The surface this binder covers is a patch of helices, strands and loops on a DUF6908 domain-containing protein from Pedobacter, where aromatic and other nonpolar side chains lie among acidic ones. The binder is a helical miniprotein of 94 residues.

Target sequence: MRILSPDSTQIFCNLIERMQDKQHLKIENEPFIALSIEKTAQDIALTGYGNASVYSLAHYYTLNGDLMSDPEMTFIVIHKNEALNISDGTIILPRSFQQSDMGIYEESIIFHLPQGMEVSKNMQAEHTEFAEVWLNNIKDQGFLKRV

Starting binder: MSRRERRREEFKELLKIIESSDDPREGLRKNRDFLLSKFDLSDEQREQVKNFFSEKLKEVEEKIGKLSKDEAYKYLKYIARFLFLVASRLKAKQ

Folding the sequences together gives this model.
């Protein structure tokens, strides 16, 4: 599995920190489409990784009253696992990609109860490569500026 | 060379084409043309890519007047990666 780079992990963690105690945050940054981040799951015990949460990151638009993803990705976020050798203690794994108007929905990591994961290695690597570009673009467009 | 390595080299080629363009609109049109030439898509899939590209072009046009040239090219590189991913998924489902 490919994790986010340290730079992309910092970008994502800054977005999470900005949520504070909220489960959802919409960040406006004209002229760009607003960025939505949501904590969609928590307390997922993953063997070998520890306790994980899932976050979604998306740009949405509305089509005839329906909320459309353009795109949406979800991420597994794992904090301070002793089996992990990371200085900041956070690992982020992209796990899904959706583009609603193209009919694309992909899960590169699928959870299997009670605590397992099924990984599509090549797809997951491609999801990580795109997330790196997307998160860097989010930073360059000024979404991380304090409002 | 693996399929993923080949795709990565193809994307690097696309980035060079975009970076050599004189303006952002030309770069975006070259992106479309590259994707349509590189992936052997059905007529329906080609129309889906063209429509998706057209919507992204409108988005770029609305924002270009508010961006510096450097900012516009950074946005184009993101759009190029996005469109490349989408096109590669349509081909894989043939």
């Amino acid at each position: 599995m490919r994790i986010l780079s340290p730079d992309s992990t910092q970008i994502f963690c800054n977005l999470i920190e900005r949520m504070q105690d909220k489960q959802h945050l919409k960040i406006e940054n004209e002229p760009f489409i607003a960025l939505s981040i949501e904590k969609t799951a928590q307390d997922i015990a993953l063997t070998g990784y520890g306790n994980a949460s899932v976050y979604s990151l998306a740009h949405y638009y509305t089509l005839n009253g329906d909320l459309m993803s353009d795109p949406e990705m979800t991420f597994i976020v794992i904090h301070k696992n002793e089996a992990l050798n990371i200085s900041d203690g956070t690992i982020i794994l992209p796990r899904s990609f959706q583009q609603s108007d193209m009919g694309i929905y992909e899960e590169s990591i699928i959870f299997h109860l009670p605590q397992g994961m099924e990984v599509s290695k090549n797809m997951q690597a491609e999801h990580t490569e795109f997330a790196e570009v997307w998160l860097n673009n989010i930073k360059d467009q000024g979404f991380l500026k304090r409002v | 060379m693996s399929r993923r390595e080949r795709r990565r080299e193809e994307f690097k080629e696309l980035l060079k084409i975009i970076e050599s363009s004189d303006d952002p609109r030309e770069g975006l049109r070259k992106n479309r043309d590259f994707l349509l030439s590189k992936f052997d898509l059905s007529d329906e899939q080609r129309e889906q890519v063209k429509n998706f590209f057209s919507e992204k072009l409108k988005e770029v046009e609305e924002k270009i007047g508010k961006l510096s040239k450097d900012e516009a090219y950074k946005y184009l590189k993101y759009i190029a990666r996005f469109l490349f991913l989408v096109a590669s998924r349509l081909k894989a489902k043939q």

All structures and effects described here are predictions from a model, and none has been checked by experiment. Each candidate is made from the reference, the best design so far, and compared with it. Substitutions are always in the binder.

We begin with K74R. K74, on the binder's fourth helix, lies against the target's D140. What K74R produces is much weaker predicted binding. The model cannot place this binder reliably, so there are no new contacts to read. The charge is preserved, and the old contact does not explain the loss.

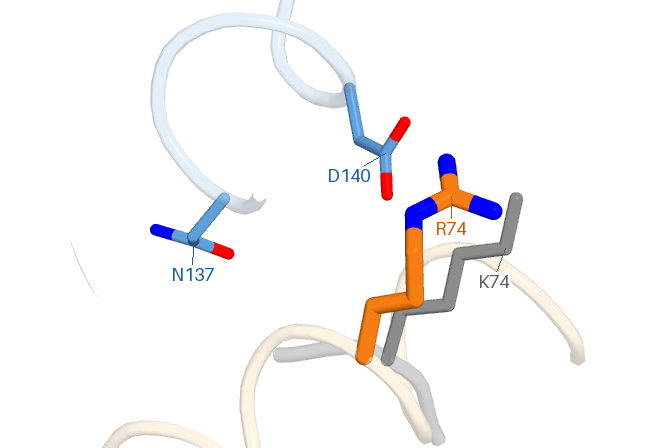
K74R overlaid on the reference pose near target N137 and D140, with the old side chain gray, the new one orange and target residues blue. The close-ups each come from a single predicted structure, whose polar contacts are dashed; the text goes by what most predictions agree on, which may be fewer bonds.

Y78G/V86A shrinks two residues on helix 4. Y78 rests on the target's F130, V133, W134 and N137, and V86 on its M102 and I104. The bottom line is far poorer predicted binding, with no dependable placement. Lost nonpolar surface is a plausible cause, as is glycine's tendency to destabilize helices, but the two substitutions cannot be judged separately.

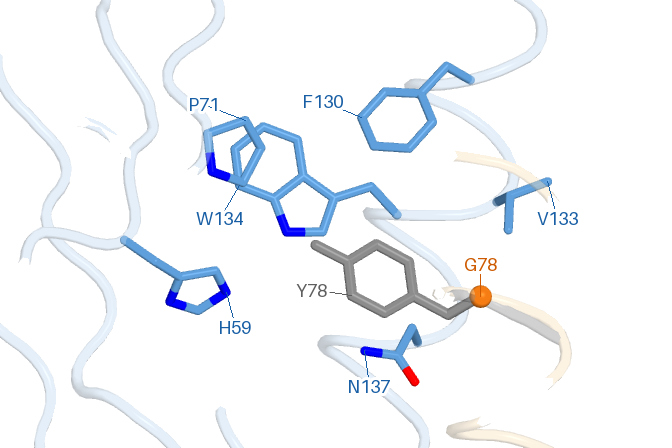
Y78G overlaid on the reference pose, with target H59, P71, F130, V133, W134 and N137.

Y75F removes the hydroxyl from a helix 4 tyrosine that only grazes the target's N137 and Q141. Compared with the reference, it produces much looser modelled binding, and the binder's position becomes uncertain. A polar tip may suit these amide neighbors, though such faint contacts hardly account for the effect.

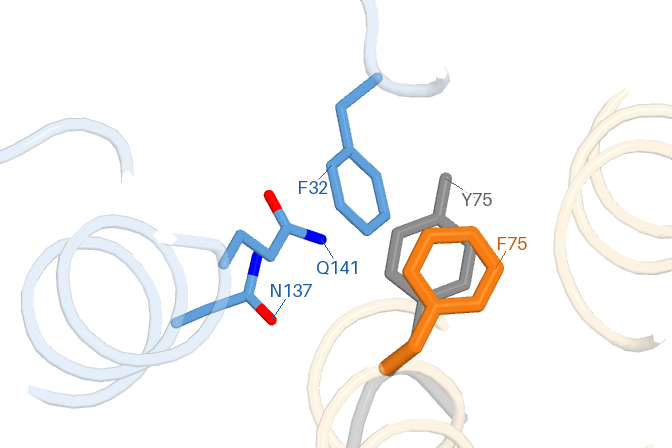
Y75F overlaid on the reference pose, with target F32, N137 and Q141.

F82W/R89Y again alters helix 4. F82 nestles among the target's P71, F97, Q99 and F130, while R89 forms salt bridges with its E106 and E126. For this pair, predicted binding is far lower, and no trustworthy complex emerges. Tryptophan may be too bulky, and tyrosine cannot form salt bridges; either could be responsible.

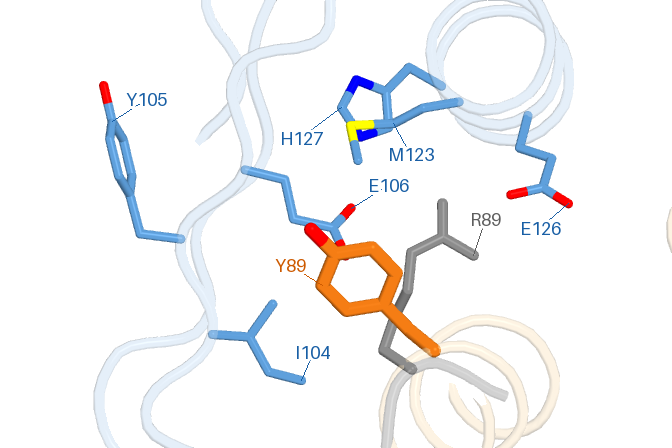
R89Y overlaid on the reference pose, with target I104, Y105, E106, M123, E126 and H127.

R4K moves to helix 1, where R4 touches the target's A125, pairs with its E129 and sits near the like charge of its R2. It produces much weaker computed binding, without a settled pose. Lysine could in principle pair with glutamate too, so the contacts leave this result unexplained.

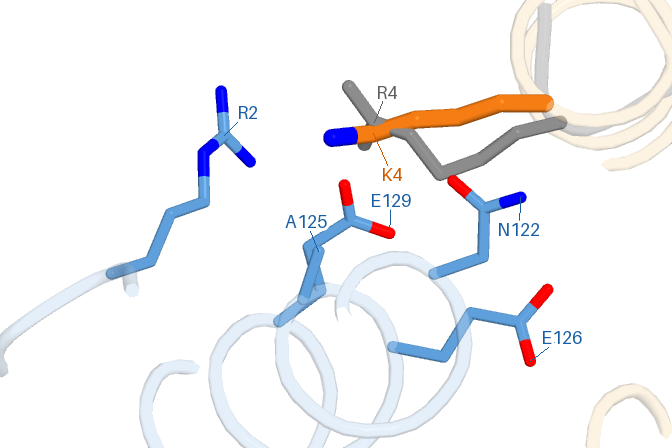
R4K overlaid on the reference pose, with target R2, N122, A125, E126 and E129.

Y75W puts a larger ring in place of the tyrosine that brushes the target's N137 and Q141. The bottom line is far poorer expected binding. The arrangement of the two chains is again unresolved. As with phenylalanine, a less polar end may be a poor match here, but that remains a guess.

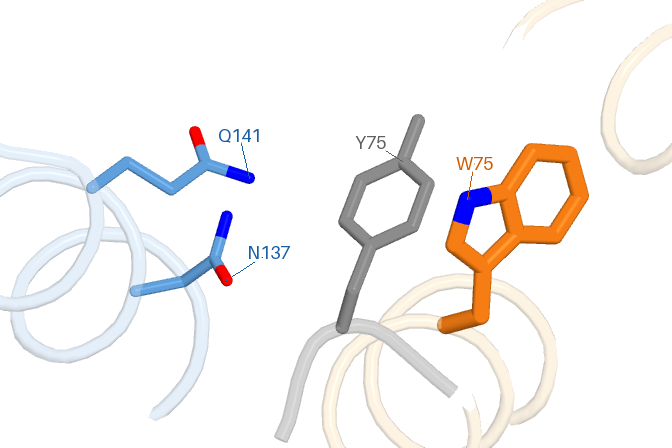
Y75W overlaid on the reference pose, with target N137 and Q141.

K56I replaces a helix 3 lysine that forms a salt bridge with the target's D70. Relative to the reference, it produces much looser predicted binding. No reliable pose is found, but isoleucine has no charge to offer the aspartate, which suggests that the pairing matters.

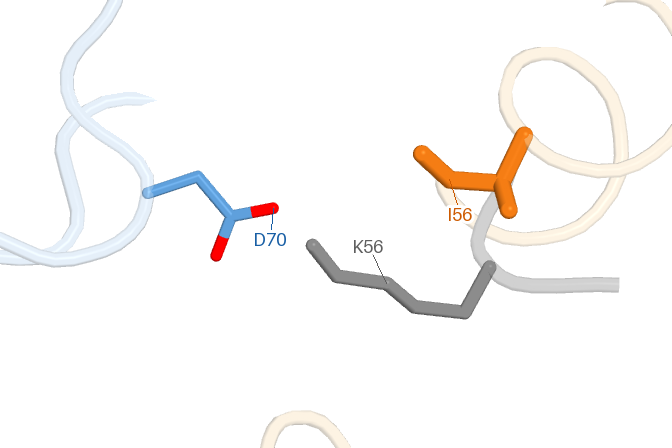
K56I beside target D70.

K74Y returns to the lysine lying against the target's D140. For K74Y, modelled binding is far lower, and the binder cannot be located with confidence. Since arginine fares as badly, lost charge is not a sufficient explanation. Lysine's slim, flexible shape may be what fits.

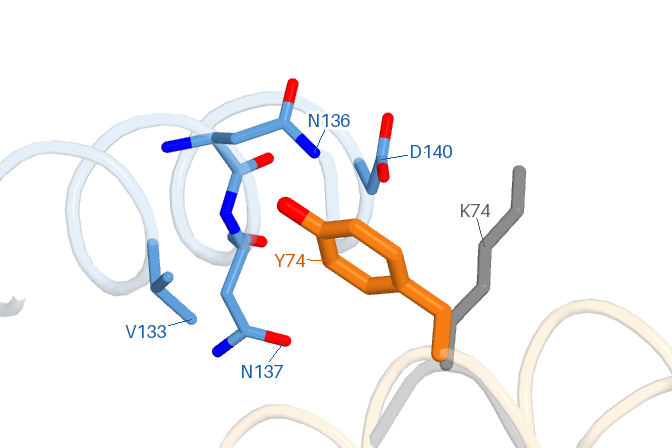
K74Y overlaid on the reference pose, with target V133, N136, N137 and D140.

K56E reverses the charge of the lysine paired with the target's D70. What it produces is much weaker predicted binding, with the pose left in doubt. Glutamate would be expected to repel D70, and together with K56I this points to a need for positive charge at position 56.

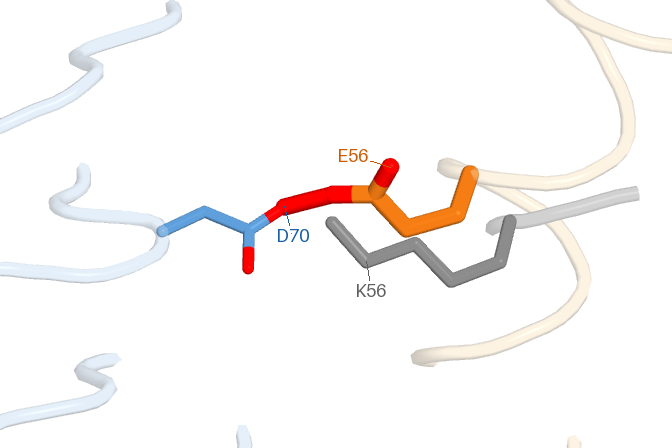
K56E beside target D70.

L85K/K93M changes two positions on helix 4. L85 sits on the target's F97 and F130, and K93 makes only glancing contact with its G103. The bottom line is far poorer computed binding, in a different pose. There K85 meets the target's F97, M102, I104 and F130 and pairs with E106, while M93 lands on N137, D140 and Q141. A charge on the aromatic patch may disfavor the original arrangement, though neither substitution is isolated. New contacts alone, even a salt bridge, do not make a better design.

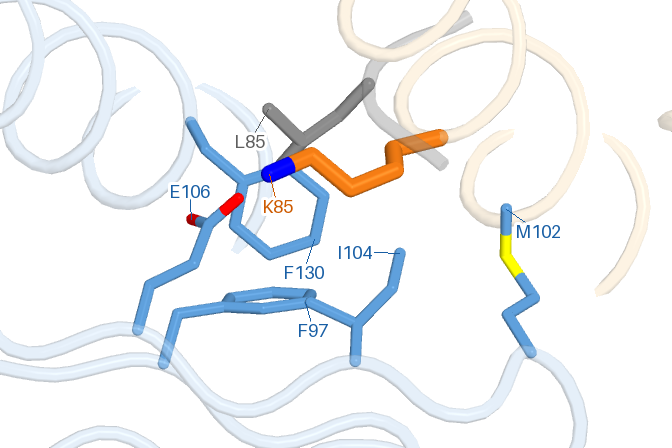
L85K with target F97, M102, I104, E106 and F130.

E55R reverses the charge of a helix 3 glutamate that has no consistent contact with the target. Compared with the reference, it produces tighter predicted binding, and this candidate becomes the reference. R55 lies against the target's Y61 and forms salt bridges with D70 and D101, so the gain probably comes from answering an acidic cluster with a long, positive side chain. Elsewhere, binder Q48 gains a hydrogen bond to the backbone of target M102, binder F82 reaches target D70, and binder L90 takes over from V86 in touching target I104.

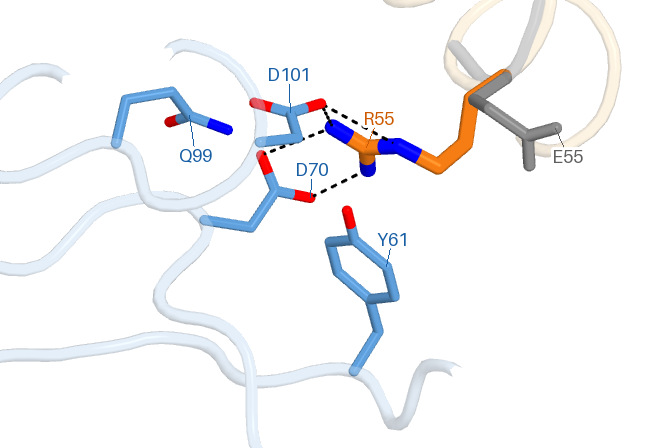
E55R with target Y61, D70, Q99 and D101.

L90E, made with R55 now in place, alters the helix 4 leucine covering the target's M102 and I104. For L90E, predicted binding is far lower. E90 makes no lasting contact, and binder K93 loses its hydrogen bond to the backbone of target G103, although binder K63 gains one to the backbone of target P31. A carboxylate is presumably a poor cover for these greasy side chains.

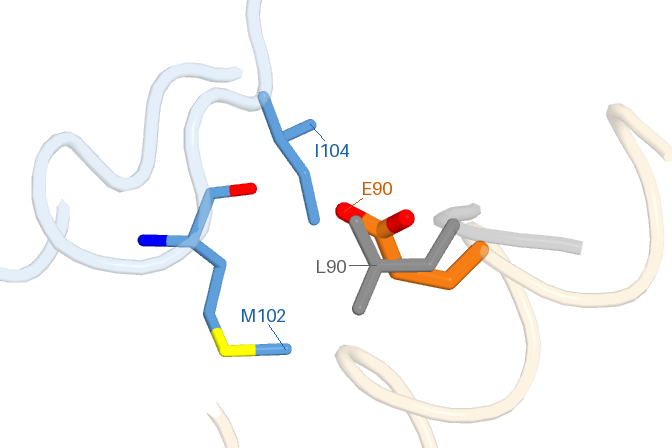
L90E with target M102 and I104.

L90A/K93F changes that same leucine on the target's M102 and I104, along with the lysine bonded to the backbone of its G103. The pair produces much weaker modelled binding. The binder adopts another pose, with A90 making no stable contact and F93 against the target's P31. This is consistent with position 90 needing nonpolar bulk, but K93F may contribute too.

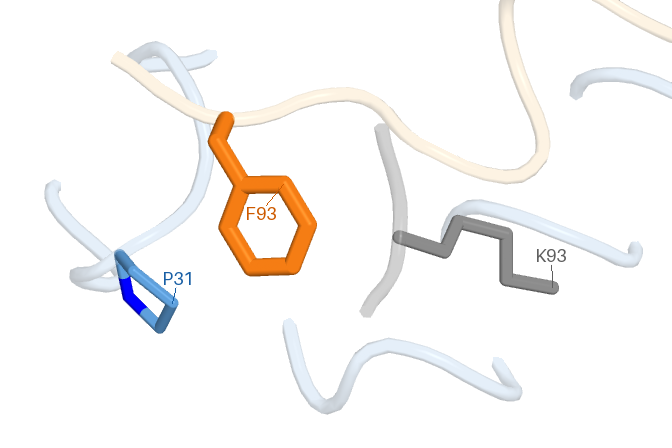
K93F with target P31, the earlier binder overlaid on the new pose.

Y78F takes the hydroxyl off the tyrosine that, in the current reference, rests on the target's F130, W134 and N137. The bottom line is improved predicted binding, and F78 joins R55 in the reference. The ring keeps the same partners, and binder S88 gains a hydrogen bond to target E126. The largely aromatic site may prefer a ring with no hydroxyl to bury, although the local contacts show no difference.

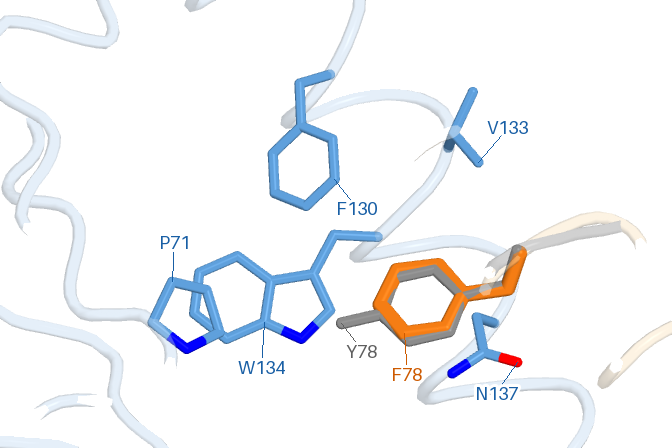
Y78F with target P71, F130, V133, W134 and N137.

R4E reverses the charge of the helix 1 arginine, whose only notable neighbor is now the target's similarly charged R2. Compared with the reference, it produces roughly equivalent computed binding and is not carried forward. E4 sits near the target's E129, apparently trading one repulsion for another. The contrast with R4K, made in the starting design, warns against reading a simple charge rule into this position.

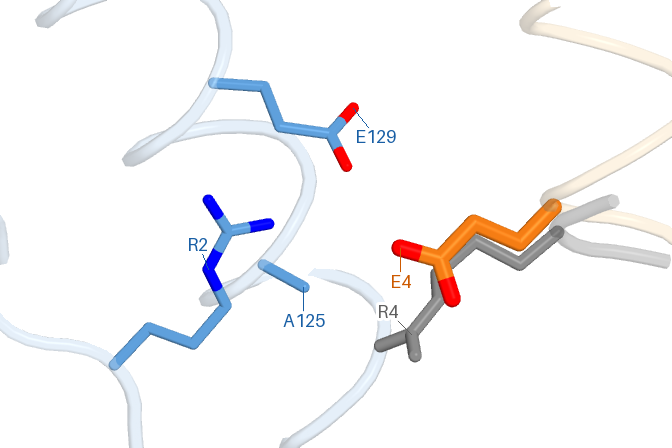
R4E with target R2, A125 and E129.

K63F/F78S alters helices 3 and 4. K63 lies along the target's P31 and F32, and F78 on its F130, W134 and N137. For this pair, predicted binding is far lower. F63 keeps only P31, while S78 hydrogen-bonds to N137 but leaves the aromatic residues. Binder K66 and L67 also lose their hold on the target's P31 and F32, and binder L85 shifts from target F97 to V133 as R89 moves onto F97. Losing the ring at 78 is a likely cost, in keeping with Y78G/V86A, but K63F may share the blame.

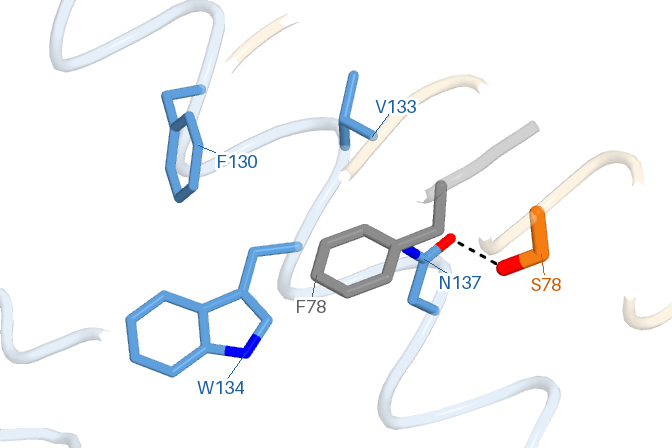
F78S with target F130, V133, W134 and N137.

Y75E/L85F changes two residues on helix 4. Y75 now touches the target's F32, and L85 sits on its F97 and F130. What the pair produces is tighter predicted binding, and both substitutions enter the reference. E75 keeps F32 and hydrogen-bonds to the target's Q141, while F85 adds E126 and H127 to the leucine's partners. Binder F78 and V86 pick up target V133 and F97, respectively, though the hydrogen bonds from binder Q48 and S88 are lost, as is a contact between binder R89 and target M123. A polar partner for Q141 and a broader ring on the aromatic patch both make chemical sense, but the credit cannot be divided.

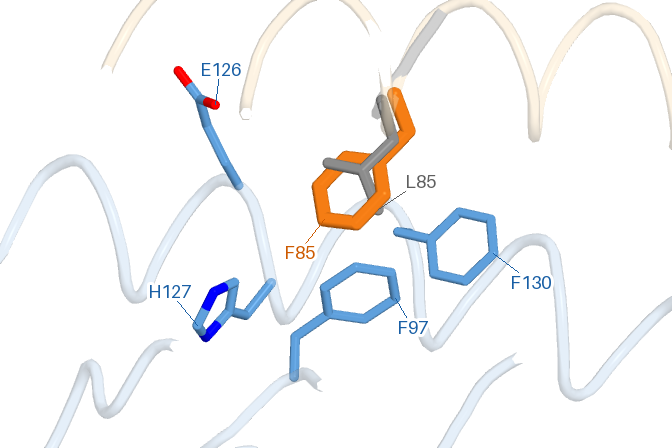
L85F with target F97, E126, H127 and F130.

The best design overall is therefore E55R/Y75E/Y78F/L85F. It is predicted to bind far better than the starting binder, and its interface is modelled with confidence.

Final binder: MSRRERRREEFKELLKIIESSDDPREGLRKNRDFLLSKFDLSDEQREQVKNFFSRKLKEVEEKIGKLSKDEAYKELKFIARFLFFVASRLKAKQ

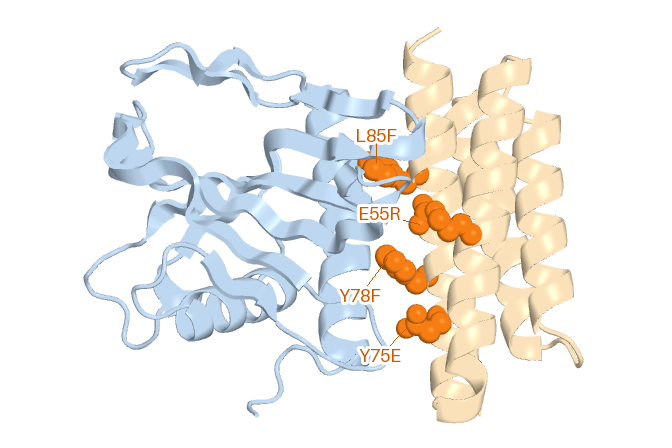
The whole final complex, with the target pale blue, the binder pale orange and side chains that differ from the start as orange spheres.

The predictions favor a binder whose fourth helix presents a nonpolar face. Phenylalanines at 78, 82 and 85 cover the target's surface around P71, F97, F130 and W134, while V86 and L90 cover its M102 and I104. Around this core they favor positive side chains facing the target's acids: R55 and K56 at D70, with R55 also reaching D101, R89 at E106 and E126, and specifically lysine at 74 beside D140. At the edges, the best design has K63, K66 and L67 on the target's P31 and F32 loop, a hydrogen-bonding E75 at Q141, and helix 1 arginines near E126 and E129, though position 4 tolerates glutamate.

The models argue against removing the positive charge at 56, placing an acid at 90, or using phenylalanine or tryptophan at 75. With less certainty, because these substitutions come in pairs, they also disfavor small residues at 78, 86 or 90, a charge at 85, and a bulkier ring at 82 combined with loss of the arginine at 89.